Side-chain swaps in a nanobody against a putative redox protein

A helical tryptophan marks the site on the target, a putative redox protein and regulator of disulfide bond formation from Actinomycetes. Around it lie nonpolar side chains, an aspartate and several arginines.

Target sequence: MTTDGPADAGTDPDQDSPAPAATVDSRGRRCPLPIIDLARAFGSVVPGGTITLWADDPAAGPDVAAWCRLRGQELVAARALPAGGEEFVIRRLA

Starting nanobody: QVQLQESGGGLVQPGGSLRLSCAASGFTISDSLMSWVRQAPGEGREWVSTIIGFSDSIYYADSVKGRFTIARDNVKNTLYLLMDSLKSDDTAVYYCARFNVGDDFSIYWGQGTQVTVSS

Modelled complex:
Amino acid sequence: MTTDGPADAGTDPDQDSPAPAATVDSRGRRCPLPIIDLARAFGSVVPGGTITLWADDPAAGPDVAAWCRLRGQELVAARALPAGGEEFVIRRLA
Amino acid sequence: QVQLQESGGGLVQPGGSLRLSCAASGFTISDSLMSWVRQAPGEGREWVSTIIGFSDSIYYADSVKGRFTIARDNVKNTLYLLMDSLKSDDTAVYYCARFNVGDDFSIYWGQGTQVTVSS
Repeated sequence: MTTDGPADAGTDPDQDSPAPAATVDSRGRRCPLPIIDLARAFGSVVPGGTITLWADDPAAGPDVAAWCRLRGQELVAARALPAGGEEFVIRRLA
Repeated sequence: QVQLQESGGGLVQPGGSLRLSCAASGFTISDSLMSWVRQAPGEGREWVSTIIGFSDSIYYADSVKGRFTIARDNVKNTLYLLMDSLKSDDTAVYYCARFNVGDDFSIYWGQGTQVTVSS
């Protein structure tokens, strides 16, 4: 699936089995795309599992934090990546 | 049921201004990621602007920065696009879109409103 922004709105095929963890690489994608990428991946992780999001747009952090508050999910960690950008670890609580 | 109704389009000369409205029902825009997207004749859809209702962050495509302003009225549950310094390249059908960014990711589209910029 090749999507370059909110306007390119394909719905992914249904995932067969959620996993205990997923990694979403949104580096090189400008906001709001990292939040959309996180939201698309949310259902792929079981409750209690984690999503690791990588993003390098400096506006992503406040948006990730606000998304977690809205959805009742836990932002476990936010840390700088050695090559630039940030890593966010989100625990799915429900 | 989610509904989005755009209005405010029309014919305007280059350099002119328009305000588009998107009346929303069936959900609360302050809990949503809301976007304007446009489609010019014979082209694909082009993202214009997004407001992230739950963080108040606002983003614009480079082609409209400094000319367009996205805004909302939470009491009326209505999204706006204020368009200034319009150019012929802005001619398009403008759509309001709601991104459901929860467990059940989906996108809802309005019917569109035509904006025509010509001499």

All structures and binding outcomes here are computed predictions, not measurements. Numbering runs sequentially along each chain, with no antibody scheme. Each trial applies swaps to the best binder so far, called the parent sequence.

Trial 1. Ile58→Thr alters a CDR2 residue with no steady target contact, and Ile107→Val shortens a CDR3 residue resting on target Ala9. If both are applied, binding is predicted to go down. No reliable pose emerges, so neither swap can be singled out.

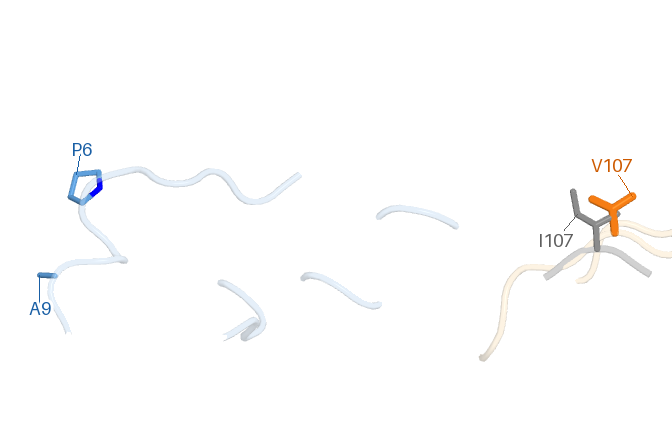
Ile107→Val near target Pro6 and Ala9, with the old side chain gray, the new one orange and target residues blue. Throughout, dashed lines are the polar contacts of just the one model drawn; the text counts only contacts that most of the models share.

Trial 2. Tyr59→Trp in CDR2 accompanies Asp103→Thr in CDR3. Tyr59 lies against target Cys31, Pro32 and Ala59 and hydrogen-bonds to Asp63, while binder Asp103 grazes target Phe42, Gly43 and Arg71. The pair appears to impair predicted binding. The new placement is uncertain, but losing the tyrosine hydroxyl plausibly costs a hydrogen bond.

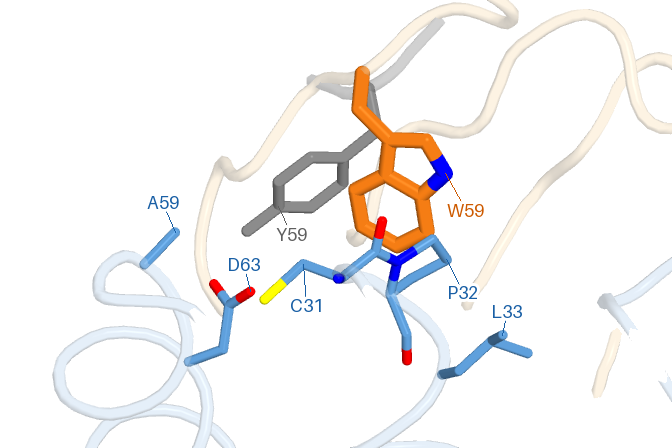
Tyr59→Trp overlaid on the earlier pose, beside target Cys31, Pro32, Ala59 and Asp63.

Trial 3. Ser35→Glu, Ile52→His and Phe99→Ile change one residue in each CDR. Ser35 brushes target Pro6, Ile52 meets target Asp63, and Phe99 covers target Pro6 and Ile36. With these installed, the binder is expected to prove far inferior. It finds no convincing pose. A charge in place of the small serine may be hard to accommodate, though any of the three could be responsible.

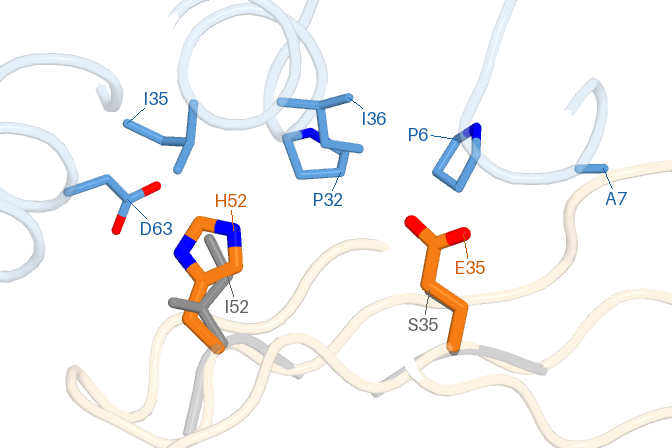
Ile52→His and Ser35→Glu overlaid on the earlier pose, with target Pro6, Pro32, Ile36 and Asp63.

Trial 4. Ser55→Ala removes a CDR2 hydroxyl that hydrogen-bonds to target Asp63. The predicted outcome is a gain in binding, and the swap enters the parent sequence. The pose shifts, and alanine rests against the same aspartate. Binder Ser57 and Tyr59 also donate to that carboxylate, so a third hydroxyl may not repay the cost of shedding its water.

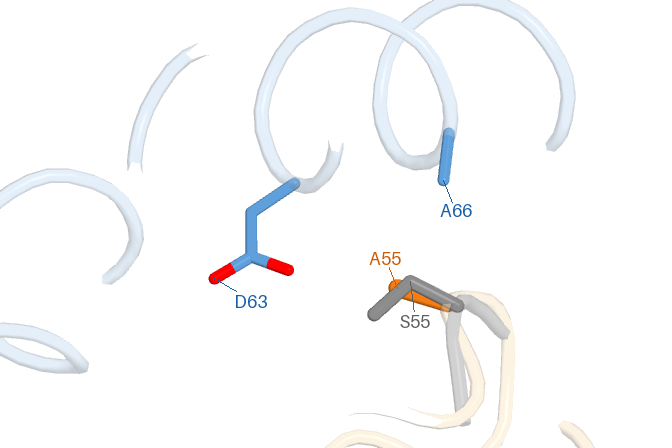
Ser55→Ala beside target Asp63 and Ala66.

Trial 5. Leu33→Ile moves the branch point of a CDR1 side chain touching target Ile36. Phe105→Tyr adds a hydroxyl to a CDR3 ring lying across target Ile36, Ala39 and Arg40. The computed verdict is sharply reduced binding, with no dependable pose. Both old residues meet the same isoleucine, suggesting that this patch is sensitive to shape or polarity.

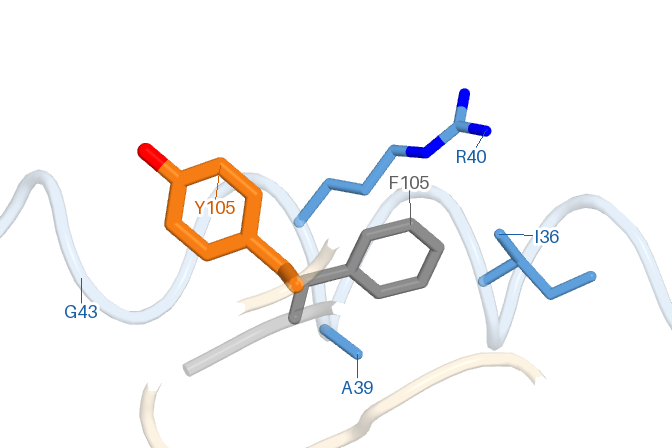
Phe105→Tyr with target Ile36, Ala39, Arg40 and Gly43.

Trial 6. Ser106→Arg puts a positive charge at a CDR3 position lacking steady target contact. If it is applied, modelled binding goes down. Arginine finds no lasting partner either, so the contacts do not explain the loss.

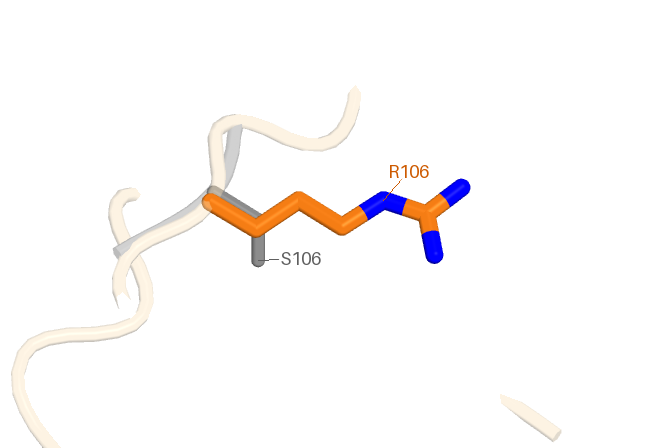
Ser106→Arg, with no target residue close enough to draw.

Trial 7. Phe99→Tyr and Ile107→Val both fall in CDR3. In the current pose, Phe99 touches target Ile36 and Ile107 has no steady partner. The pair appears to improve predicted binding, and both swaps are carried forward. Tyr99 keeps the ring against target Ile36, while Val107 gains no contact. Nothing in these contacts reveals which swap helps.

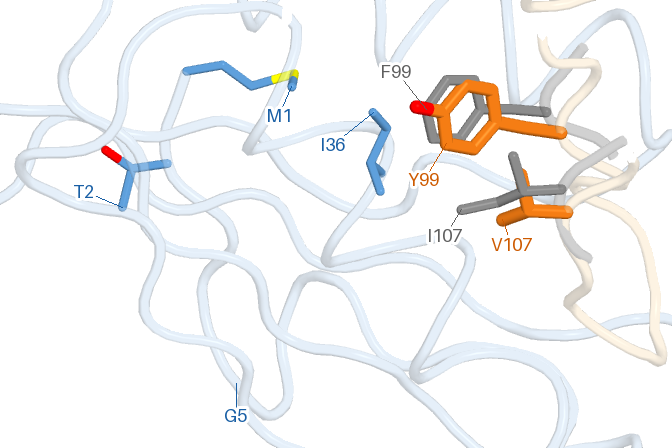
Phe99→Tyr and Ile107→Val with target Met1, Thr2, Gly5 and Ile36.

Trial 8. Phe54→Arg and Ser57→Thr alter CDR2, where Phe54 sits against target Ala66, Trp67 and Leu70, and Ser57 hydrogen-bonds to target Asp63. With both installed, the binder is predicted to prove much weaker. No trustworthy pose results. Putting a charge on a hydrophobic patch is a likely cause, although threonine's extra methyl could also interfere.

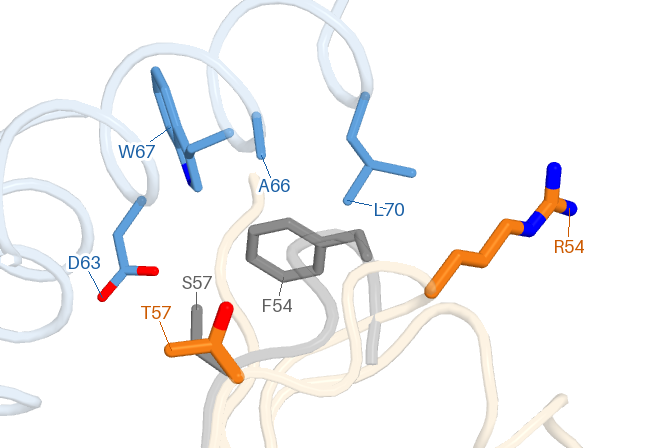
Phe54→Arg and Ser57→Thr overlaid on the earlier pose, with target Asp63, Ala66, Trp67 and Leu70.

Trial 9. Asp31→Ser shortens a CDR1 residue that leans on target Leu70. The computed outcome is a loss of binding. Serine scarcely reaches the leucine, suggesting that aspartate supplies useful packing despite its charge.

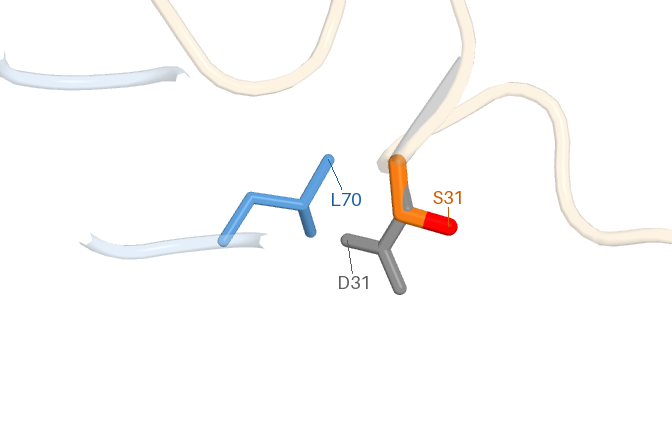
Asp31→Ser beside target Leu70, with the old binder overlaid on the new pose.

Trial 10. Phe54→Met, Ser57→Tyr and Phe105→Trp replace, respectively, the ring against target Trp67, a hydrogen-bond donor to target Asp63, and the ring against target Ile36. The predicted verdict is greatly reduced binding. The binder cannot be placed reliably. Two enlarged side chains may crowd the interface, and methionine lacks a flat packing face.

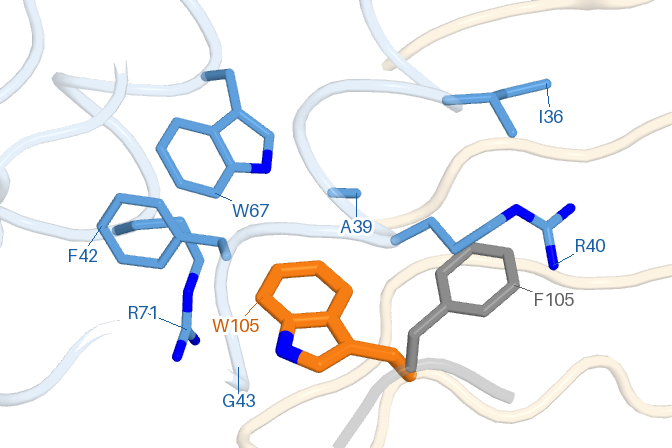
Phe105→Trp overlaid on the earlier pose, with target Ile36, Ala39, Arg40 and Trp67.

Trial 11. Val101→Tyr, Asp103→Trp and Phe105→Asp remodel CDR3. Val101 contacts target Ala39 and Trp67, with a backbone hydrogen bond to the latter. Asp103 now forms salt bridges with target Arg71 and Arg92, and Phe105 covers target Ile36, Ala39 and Arg40. If all three are applied, binding is expected to fall steeply. No clear pose remains, plausibly because crowding, lost charge pairing and lost nonpolar contact coincide.

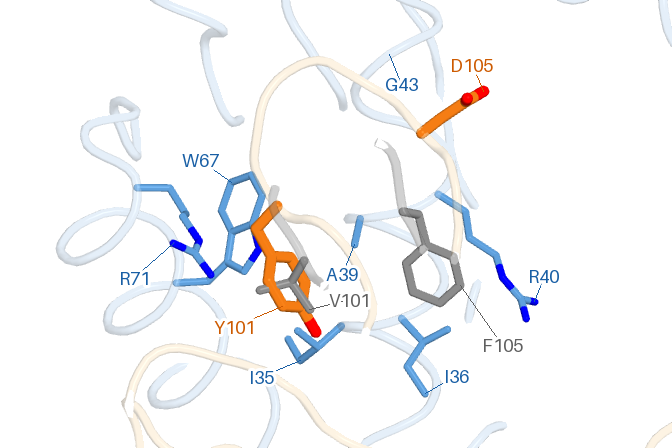
Val101→Tyr and Phe105→Asp with target Ile36, Ala39, Arg40, Trp67 and Arg71.

Trial 12. Ile29→Val in CDR1 joins Val101→Leu and Ser106→Arg. Of the old residues, only Val101 steadily engages the target, at Ala39 and Trp67. The set appears to have no real effect on predicted binding, and the parent sequence stands. Leu101 preserves both contacts and the backbone hydrogen bond, while the other two stay unengaged. Leucine seems to fit, though opposing effects could cancel.

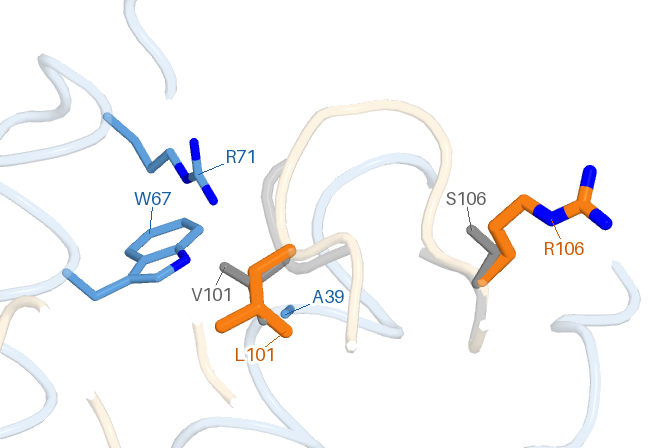
Val101→Leu and Ser106→Arg with target Ala39, Trp67 and Arg71, the old binder overlaid on the new pose.

Trial 13. Phe105→Arg alone replaces the ring spanning target Ile36, Ala39 and Arg40. With it installed, the binder is predicted to prove far inferior, and no credible pose forms. Arginine probably covers this nonpolar surface poorly and may be repelled by target Arg40. Every tested replacement of this phenylalanine accompanies a large predicted loss, but only this trial isolates the position.

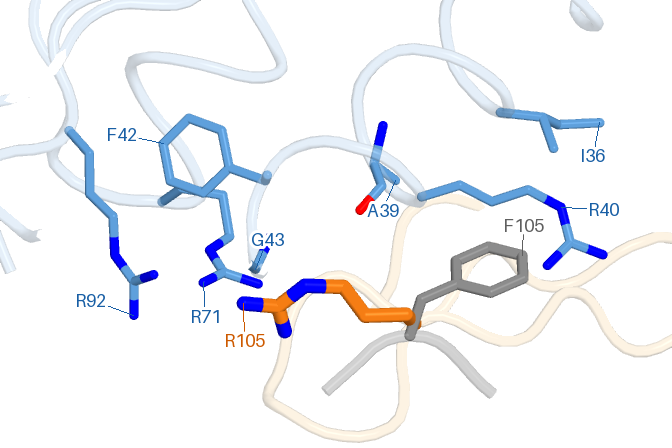
Phe105→Arg with target Ile36, Ala39, Arg40, Arg71 and Arg92.

Trial 14. Ile52→Lys changes the CDR2 residue resting on target Asp63, and Val101→Tyr enlarges the CDR3 residue at target Ala39 and Trp67. The modelled outcome is a large loss of binding. The binder moves elsewhere: Lys52 meets target Ser17, Pro18 and Val46 and hydrogen-bonds to that proline's backbone, while Tyr101 touches the same proline. Tyrosine may be too bulky for the original site, and lysine forms no salt bridge with target Asp63.

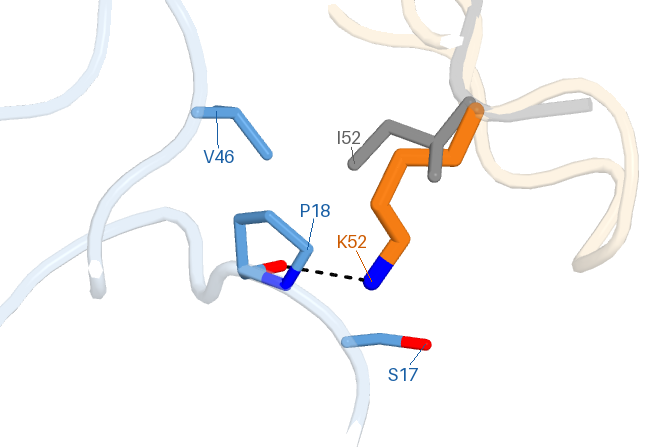
Ile52→Lys with target Ser17, Pro18 and Val46, the old binder overlaid on the new pose.

Trial 15. Met34→Val in CDR1 comes with Val101→Leu and Ser106→Arg. Met34 and Ser106 lack steady target contacts, whereas Val101 sits against target Ala39 and Trp67. The computed verdict is improved binding, and all three enter the parent sequence. Leu101 retains the packing and backbone hydrogen bond, and the others add no contact. This variant differs from that of trial 12 only in carrying Val34 and keeping Ile29, which suggests an indirect effect through the shape of CDR1.

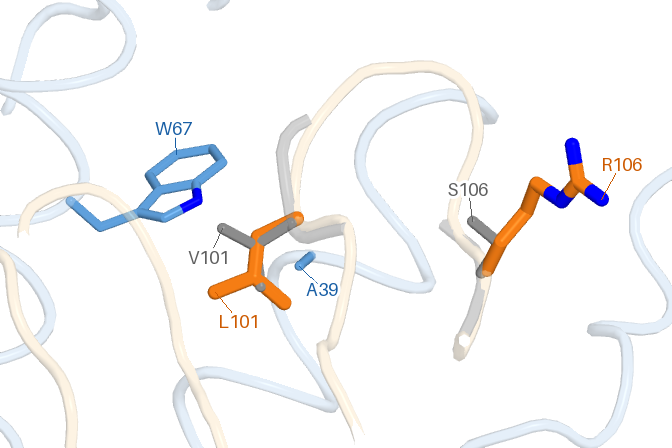
Val101→Leu and Ser106→Arg with target Ala39 and Trp67, the old binder overlaid on the new pose.

Trial 16. Phe54→Leu trades the CDR2 ring at target Ala66, Trp67 and Leu70 for a smaller aliphatic group. If it is applied, predicted binding drops sharply, leaving no well-defined pose. Hydrophobicity alone seems insufficient here. A need for the broad aromatic face would also fit the arginine and methionine variants.

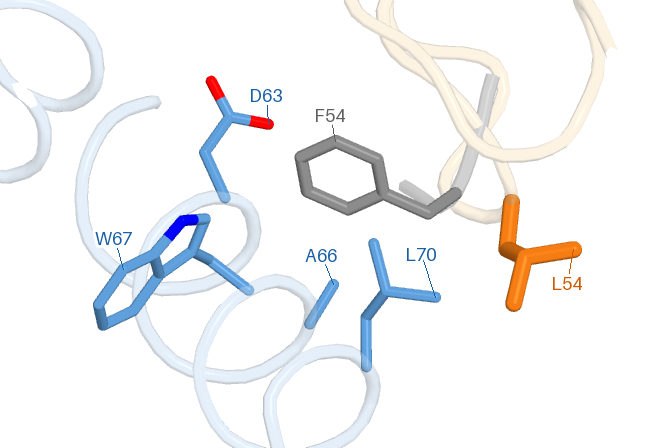
Phe54→Leu overlaid on the earlier pose, with target Asp63, Ala66, Trp67 and Leu70.

The best design comes from trial 15 and carries Met34→Val, Ser55→Ala, Phe99→Tyr, Val101→Leu, Ser106→Arg and Ile107→Val. It is predicted to bind far better than the start, with moderate confidence in the modelled interface.

Final sequence: QVQLQESGGGLVQPGGSLRLSCAASGFTISDSLVSWVRQAPGEGREWVSTIIGFADSIYYADSVKGRFTIARDNVKNTLYLLMDSLKSDDTAVYYCARYNLGDDFRVYWGQGTQVTVSS

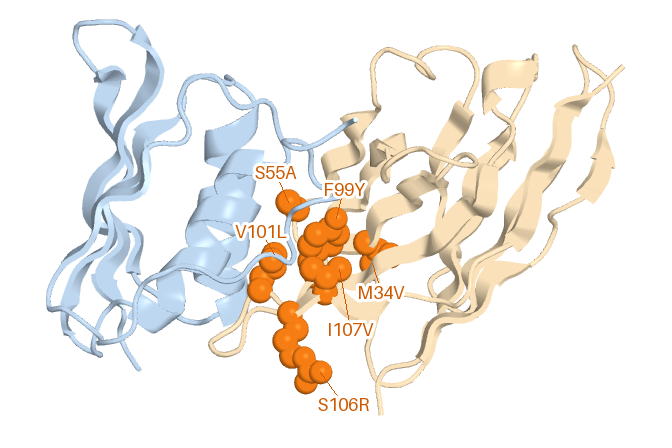
The final complex, with the target pale blue, the binder pale orange and side chains that differ from the start as orange spheres.

The predictions favor a binder with two phenylalanine anchors: Phe54 on target Ala66, Trp67 and Leu70, and Phe105 on target Ile36, Ala39 and Arg40. Valine or leucine at binder position 101 bridges these patches and keeps a backbone hydrogen bond to target Trp67. Binder Leu33 and an aromatic residue at 99 add cover over target Ile36, while binder Asp31 reaches target Leu70.

Around target Asp63, the favored arrangement is hydrogen bonding from binder Ser57 and Tyr59, with nonpolar contact from Ile52 and a small Ala55. The final model also rests framework Trp47 and CDR2 Thr50 on target Pro32, and pairs binder Asp62 and Asp103 with target Arg30 and Arg92, respectively, though no trial isolates these contacts.

The predictions argue most clearly against replacing either anchor, and also against shortening binder Asp31 to serine. On the weaker evidence of combined swaps, they disfavor tyrosine at binder position 101, histidine or lysine at 52, and larger side chains at 57 or 59.